The target is a DUF4426 domain-containing protein from Aliikangiella.

Target sequence: MIGFNSKLFHLSQYSRRFLLIITSIIAAFSFTTSANEHTVGDVTVNYNALSAAMIPAEVASQYGITRSGRTGIVNIAVSKSGEPVIANIFGHGKNLAGQLKELAFKEIKEEKAIYYIATFTFRDGEKLIFDLQVQAEKKGILIPVKFKQQLYTQ

Starting minibinder: EEEEEEEEEEEEKEKQRRAALAFLLQLYAIFLFKLIKNGGGGSEEAIEKALERFLKLVAQLAQ

Structure prediction before any mutation:
């Protein structure tokens, strides 16, 4: 009986799972490098808006996000010279009728990432205009970020 | 022309879709990293299910 072979089999299994996880994480970061960016000097602002219903339940629960088809999310990520930085984010959203969407940004800070998320309510098919001012490192210039997004309920 | 405007609008919608999916993927990657760091709460099954969902998001972005 060779218990050494049994341990080698288990170690090989864990190594494959570990490799798959790392490869998947690397692949995910490769897809994120060019959509909805605004760069001023060495500061880059990544922005988007989506329905909160698109957030996986486990993640929404972790960050206290209500998964509702009528709840929208604005996400902002700020980097300086390629490194995530904290920031002040000011501004609002509105629809085409000028109805205001108040945005209170919450910071999500993890070891390798810093995100700012604000929620708002919306109606199916509503077109939204976001007019934001972003201040990297909570000092210096305010970088204007303006974008439009149409959202749909699920 | 109207055809060019429609193509530009559809390209913008696709860009916005990819940006949203990229954000979701990054959030899930953070969740998955934390799950692995904490040993999956003592559950290999939880890690495997989370990885499966992560790979589905990657596949959606690659379309």

All structures and binding effects described here are computed predictions, not experimental findings.

Q: The starting design is the initial reference. On the binder's first helix, Leu24 rests against target Leu50, Met54 and Ile55, and Lys34 forms a salt bridge with target Glu110. What follows from phenylalanine in place of Leu24 and tyrosine in place of Lys34?

A: The design ranks far lower, with no reliable binding pose, and the reference stays. A ring may crowd the hydrophobic patch, and tyrosine cannot supply the lost charge.

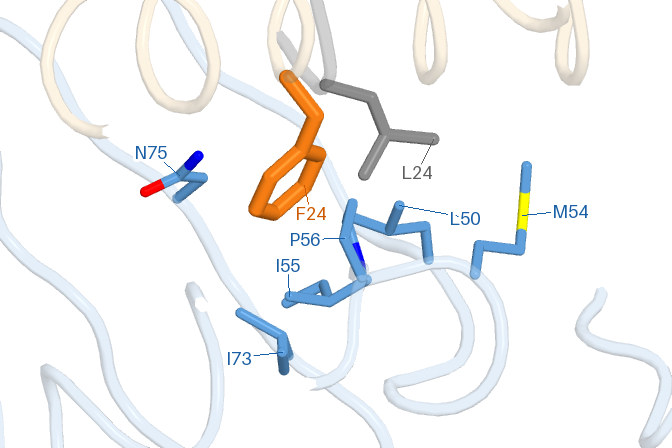
Phenylalanine in place of Leu24 near target Leu50, Met54 and Ile55, with the old side chain gray, the new one orange and target residues blue. In every panel, a dashed line is a polar contact in that particular model; only those that persist from model to model count as bonds in the text.

Q: On the same helix, Ala19 touches target Asn36, and Phe31 lies against target Glu58 and Val59. What about methionine in place of each?

A: The pair is expected to hurt and is dropped. No dependable pose emerges. Position 19 may lack room, or a flexible chain may substitute poorly for the ring.

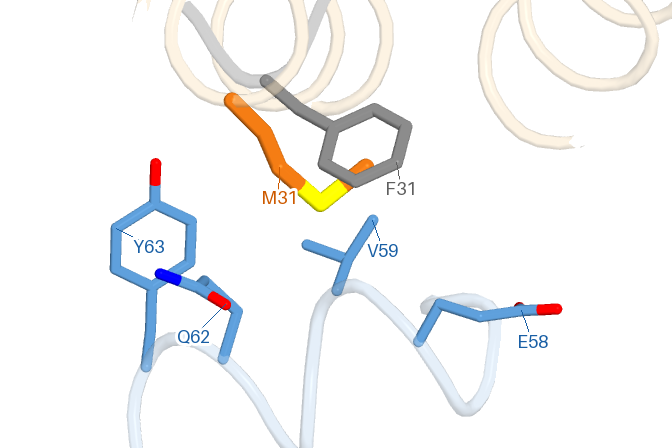
Methionine in place of Phe31, near target Glu58 and Val59.

Q: First-helix Gln16 hydrogen-bonds to target Gln149 and the Lys148 backbone, while Ala20 touches target Leu50. How does asparagine in place of both fare?

A: The modelled interface improves, making this the reference. The pose shifts: Asn16 hydrogen-bonds to target Asn36 and Gln149, and Asn20 to target Asn48 and the Ala49 backbone while still touching Leu50. Short amides seem to suit these polar strand and loop groups, outweighing the second helix's lost contacts with target Arg17 and Ile21.

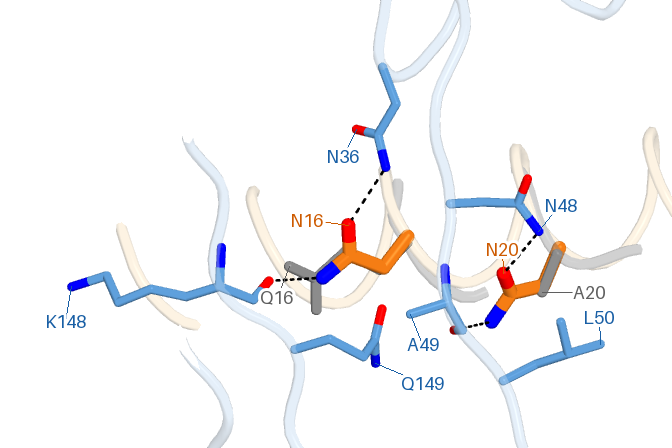
Asparagine in place of Gln16 and Ala20, with target Asn36, Asn48, Ala49 and Gln149.

Q: Binder Ala19 still meets target Asn36, and Lys37, late in the first helix, pairs with target Glu111. What comes of isoleucine in place of Ala19 and proline in place of Lys37?

A: The round is predicted to be very harmful, leaves no convincing pose and is discarded. Enlarging Ala19 may again cause crowding, while proline removes a charge and could distort the helix.

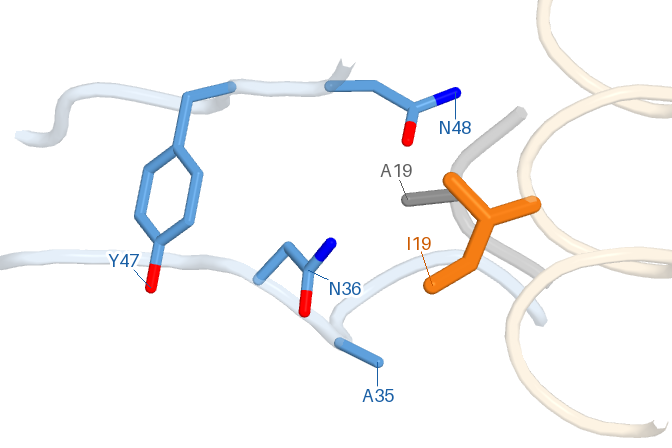
Isoleucine in place of Ala19, near target Ala35 and Asn36.

Q: First-helix Phe23 lies across target Asn48, Leu50, Asn75 and Tyr115; second-helix Leu61 has no lasting target contact. What of lysine in place of Phe23 and methionine in place of Leu61?

A: The variant ranks much lower and is set aside, its placement uncertain. Putting a charge where a ring covered the target's strands is the likelier cause.

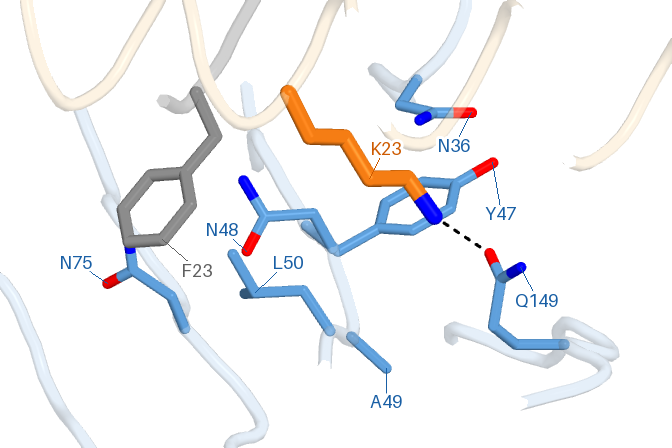
Lysine in place of Phe23, near target Asn48, Leu50 and Asn75.

Q: In the first helix, Asn20 bonds to target Asn48 and Ala49, while Arg18 and Ile36 make no consistent contact. What happens with tyrosine in place of Arg18 and Ile36, and methionine in place of Asn20?

A: The modelled interface deteriorates sharply, with no trustworthy pose, so the reference holds. Methionine cannot reproduce the amide's hydrogen bonds, though the tyrosines may also contribute.

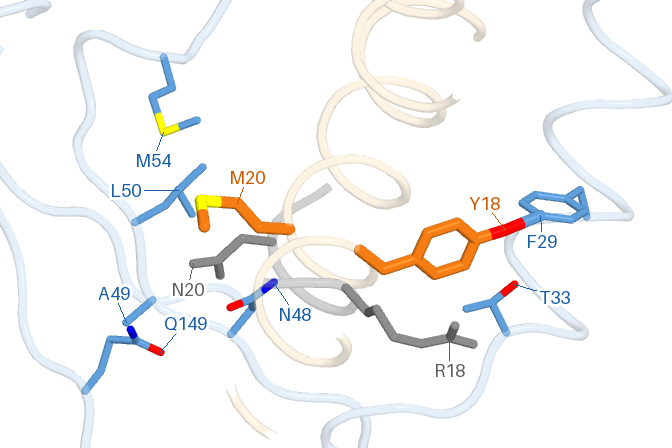
Methionine in place of Asn20 and tyrosine in place of Arg18, with target Phe29, Thr33, Asn48 and Ala49.

Q: Binder Phe23 covers target Leu50 and its neighbors, and second-helix Arg53 forms a salt bridge with target Glu58. How do leucine in place of Phe23 and tyrosine in place of Arg53 compare?

A: They are expected to hurt badly, yield no settled pose and are not kept. Position 23 may need a broad ring beyond mere hydrophobicity, but the lost salt bridge clouds that inference.

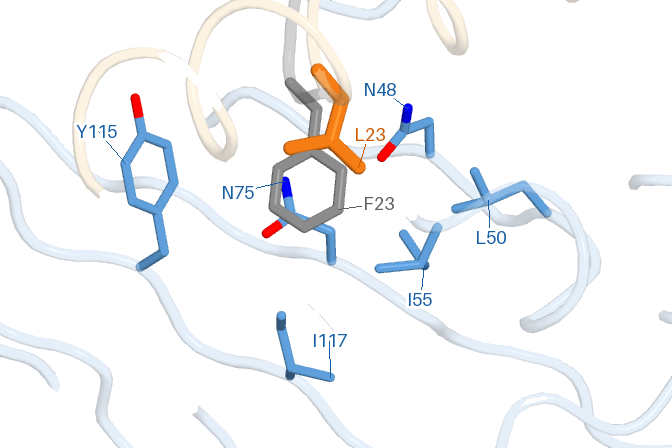
Leucine in place of Phe23, near target Leu50, Asn75 and Tyr115.

Q: Along the first helix, Lys15 touches target Ala35, and Ile30 contacts target Glu110 and Tyr115. What does arginine in place of each do?

A: The design ranks higher and becomes the reference. Arg30 stays against target Glu110 and hydrogen-bonds to Tyr115 and the Glu111 backbone, whereas Arg15 only grazes target Ala35 and Asn36. A long, positive hydrogen-bond donor plausibly suits the acidic patch, although neither substitution is tested alone.

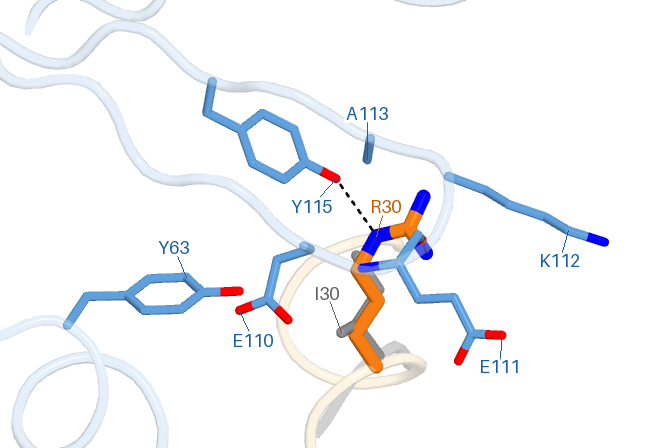
Arginine in place of Ile30, with target Glu110, Glu111 and Tyr115.

Q: First-helix Leu27 now nestles against target Val59, Tyr63 and Tyr115, and binder Arg53 has no persistent partner. What about aspartate in place of Leu27 and tyrosine in place of Arg53?

A: This is predicted to be severely harmful and is dropped, lacking a credible pose. Burying a carboxylate among hydrophobic and aromatic side chains is probably costly.

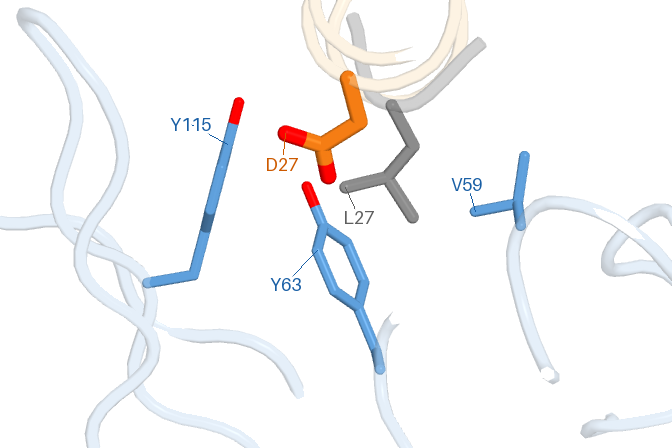
Aspartate in place of Leu27, laid onto the earlier design's pose, near target Val59, Tyr63 and Tyr115.

Q: Binder Asn20 retains its bonds to target Asn48 and Ala49, and second-helix Phe54 leans on target Ile25. What results from glycine in place of Asn20 and tyrosine in place of Phe54?

A: The modelled interface deteriorates, so the reference is unchanged. Tyr54 bonds to the backbone of target Ser24 and Ile25, but Gly20 merely brushes target Asn48 and Leu50, and Arg30 loses its bond to target Glu111. Glycine's missing amide and weak helix preference may outweigh the gain.

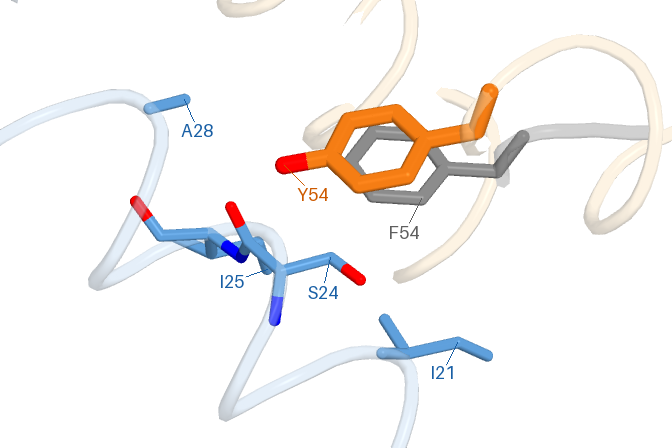
Tyrosine in place of Phe54, with target Ser24 and Ile25.

Q: First-helix Glu12 touches target Lys148, and Ala22 touches target Thr32. How do lysine in place of Glu12 and glutamate in place of Ala22 fare?

A: The design ranks far lower and is discarded. Lys12 loses contact, perhaps repelled by target Lys148, and Glu22 scarcely reaches target Thr33. Bonds from binder Asn16, Arg30 and Lys37 also disappear.

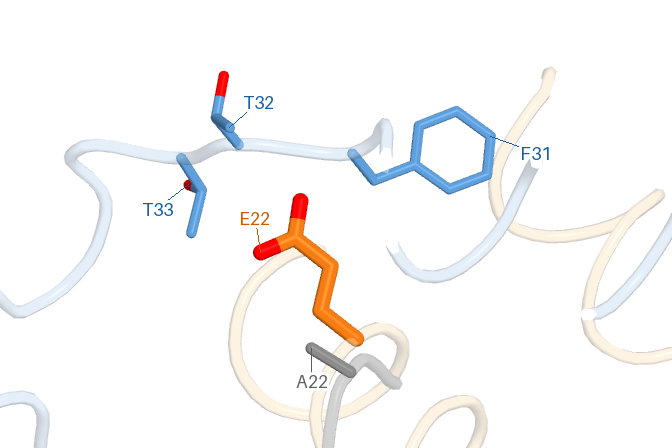
Glutamate in place of Ala22, near target Thr32 and Thr33.

Q: Binder Asn16 bonds to target Asn36 and the Lys148 backbone, and Leu24 meets target Leu50, Met54 and Ile55. What of tyrosine in place of Asn16 and isoleucine in place of Leu24?

A: The pair is expected to hurt greatly and is not adopted. Tyr16 lies against target Gln149 and Leu151 without those hydrogen bonds, and Ile24 trades target Ile55 for Pro56. Binder Glu12 and Ala19 lose contacts too, suggesting that the ring pushes this stretch away.

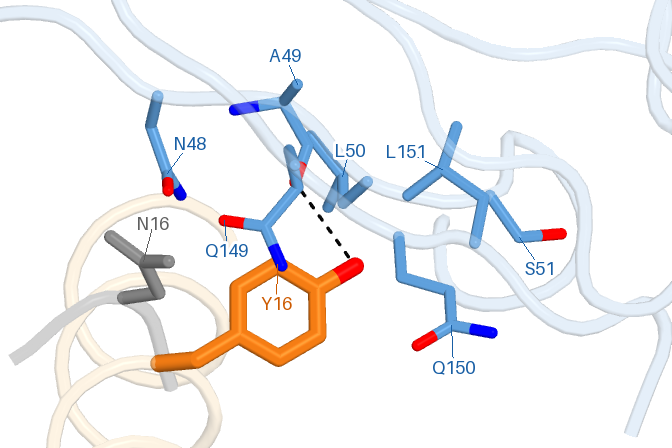
Tyrosine in place of Asn16, near target Gln149 and Leu151.

Q: Binder Leu27 sits against target Val59, Tyr63 and Tyr115, with Phe31 beside target Glu58. What follows from lysine in place of Leu27 and aspartate in place of Phe31?

A: Much harm is predicted, no clear pose remains, and the reference stands. Position 27 may tolerate neither charge, and Asp31 could repel target Glu58.

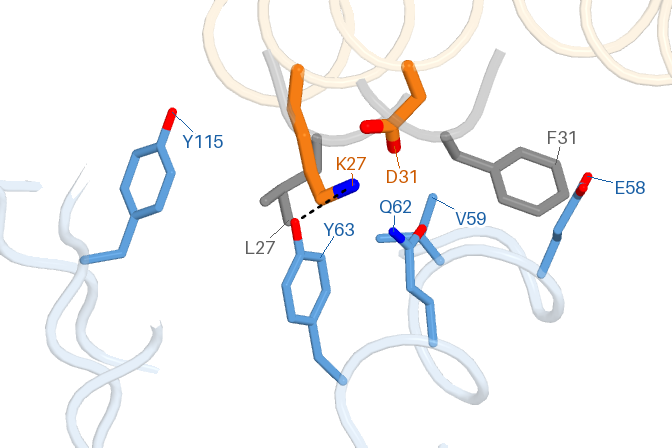
Lysine in place of Leu27 and aspartate in place of Phe31, near target Glu58, Val59 and Tyr63.

Q: In the first helix, Arg15 skims target Ala35 and Asn36, Asn16 bonds to target Asn36 and Lys148, and Leu25 grazes target Ala28. What happens with tyrosine in place of Arg15, lysine in place of Asn16 and valine in place of Leu25?

A: The variant ranks lower and is dropped. In a shifted pose, Tyr15 rests on target Ala35, Lys16 keeps the Lys148 bond but not the Asn36 one, and Val25 loses touch. Binder Gln26 also loses its bond to target Tyr115. Lysine may be too long to bridge Asn36 and Lys148.

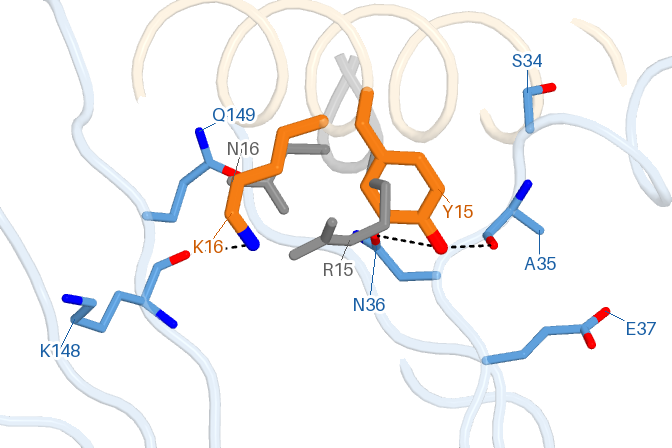
Lysine in place of Asn16 and tyrosine in place of Arg15, with target Ala35, Asn36 and Lys148.

Q: First-helix Arg18 lightly touches target Phe31, Thr32 and Ala35, and second-helix Leu51 contacts target Ile21. What about proline in place of Arg18 and phenylalanine in place of Leu51?

A: The modelled interface deteriorates badly, without a reliable pose, and neither is kept. Proline probably disrupts the main binding helix, though the larger Phe51 could also fit poorly.

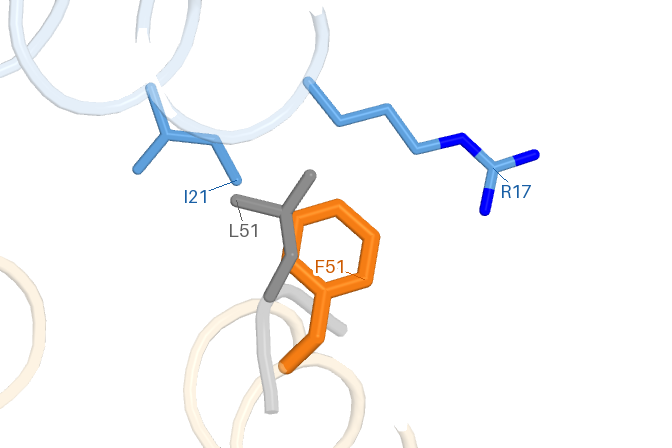
Phenylalanine in place of Leu51, near target Arg17 and Ile21.

Q: On the first helix, Ala22 touches target Thr32, Gln26 contacts target Phe29 and bonds to Tyr115, and Leu32 has no regular partner. What comes of asparagine in place of Ala22, glutamate in place of Gln26 and isoleucine in place of Leu32?

A: The set is predicted to be helpful and becomes the reference. Asn22 hydrogen-bonds to the target's Thr33 backbone, Glu26 keeps the Tyr115 bond, and Ile32 reaches target Ile25. Binder Glu12 gains a salt bridge and a backbone bond with target Lys148. A short, neutral amide may suit the Thr33 loop better than glutamate does, but the credit is shared.

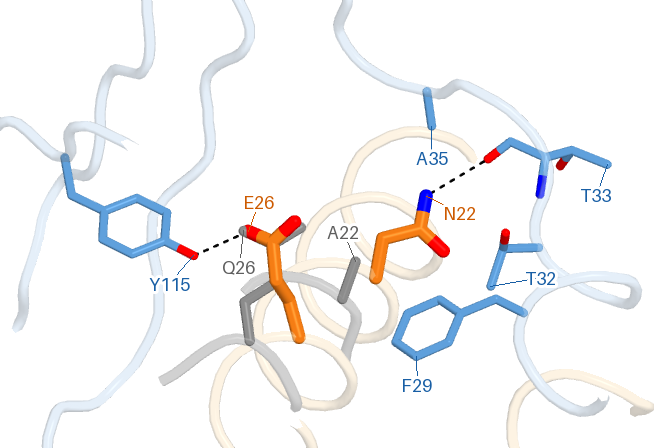
Glutamate in place of Gln26 and asparagine in place of Ala22, with target Thr33 and Tyr115.

Q: First-helix Glu9 pairs with target Lys127, Arg15 skims target Ala35 and Asn36, and second-helix Leu51 meets target Ile21. How do proline in place of Glu9, glutamine in place of Arg15 and glycine in place of Leu51 fare?

A: They are expected to hurt, and the reference remains. Gln15 bonds to the target's Asn36 backbone, but Pro9 and Gly51 lose their contacts, and Glu12 loses its salt bridge to target Lys148. Both proline and glycine may also weaken their helices.

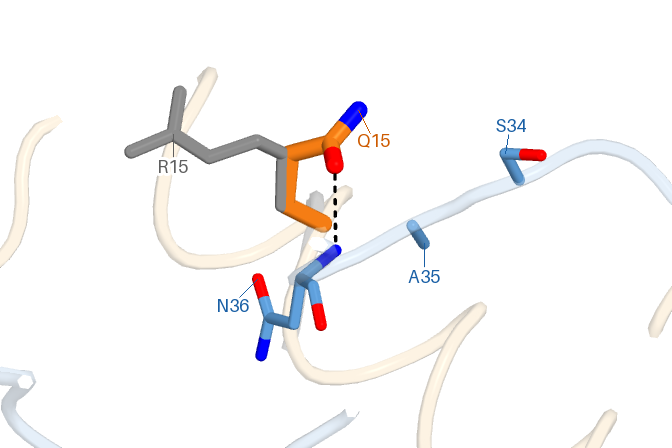
Glutamine in place of Arg15, near target Ala35 and Asn36.

The best design carries Arg15, Asn16, Asn20, Asn22, Glu26, Arg30 and Ile32. It ranks far higher than the start, and its interface is predicted with confidence.

Final sequence: EEEEEEEEEEEEKERNRRANLNFLLELYARFIFKLIKNGGGGSEEAIEKALERFLKLVAQLAQ

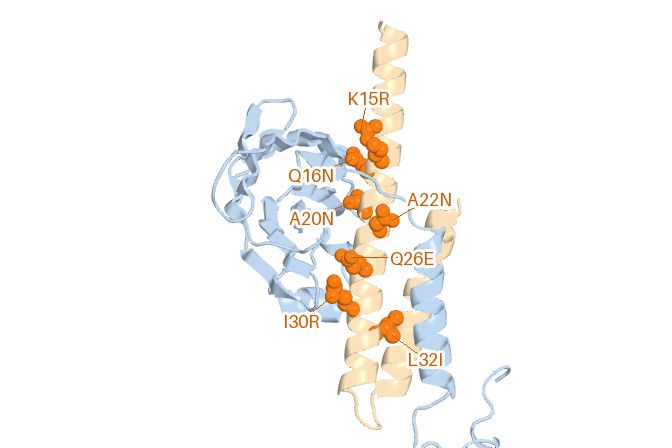
The final complex, with the target pale blue, the binder pale orange and side chains that differ from the start as orange spheres.

Since substitutions always came in groups, preferences at single positions are inferences. The predictions favor a first helix with a hydrophobic center: an aromatic ring at 23 over target Leu50 and Tyr115, leucines at 24 and 27 against target Met54, Ile55, Val59 and Tyr63, and phenylalanine at 31. The second helix adds hydrophobic contacts from Leu51 and Phe54 to target Ile21 and Ile25.

Around that center, they favor short amides at binder positions 16, 20 and 22, bonding to target Asn36, Asn48 and nearby backbone, and a hydrogen-bond acceptor at 26 for target Tyr115. Acidic residues at 9 and 12 complement target Lys127 and Lys148, while basic ones at 30 and 34 face target Glu110. They disfavor charges at binder positions 23, 27 and 31, bulk at 16 and 19, loss of the amide at 20, and proline or glycine within the helices.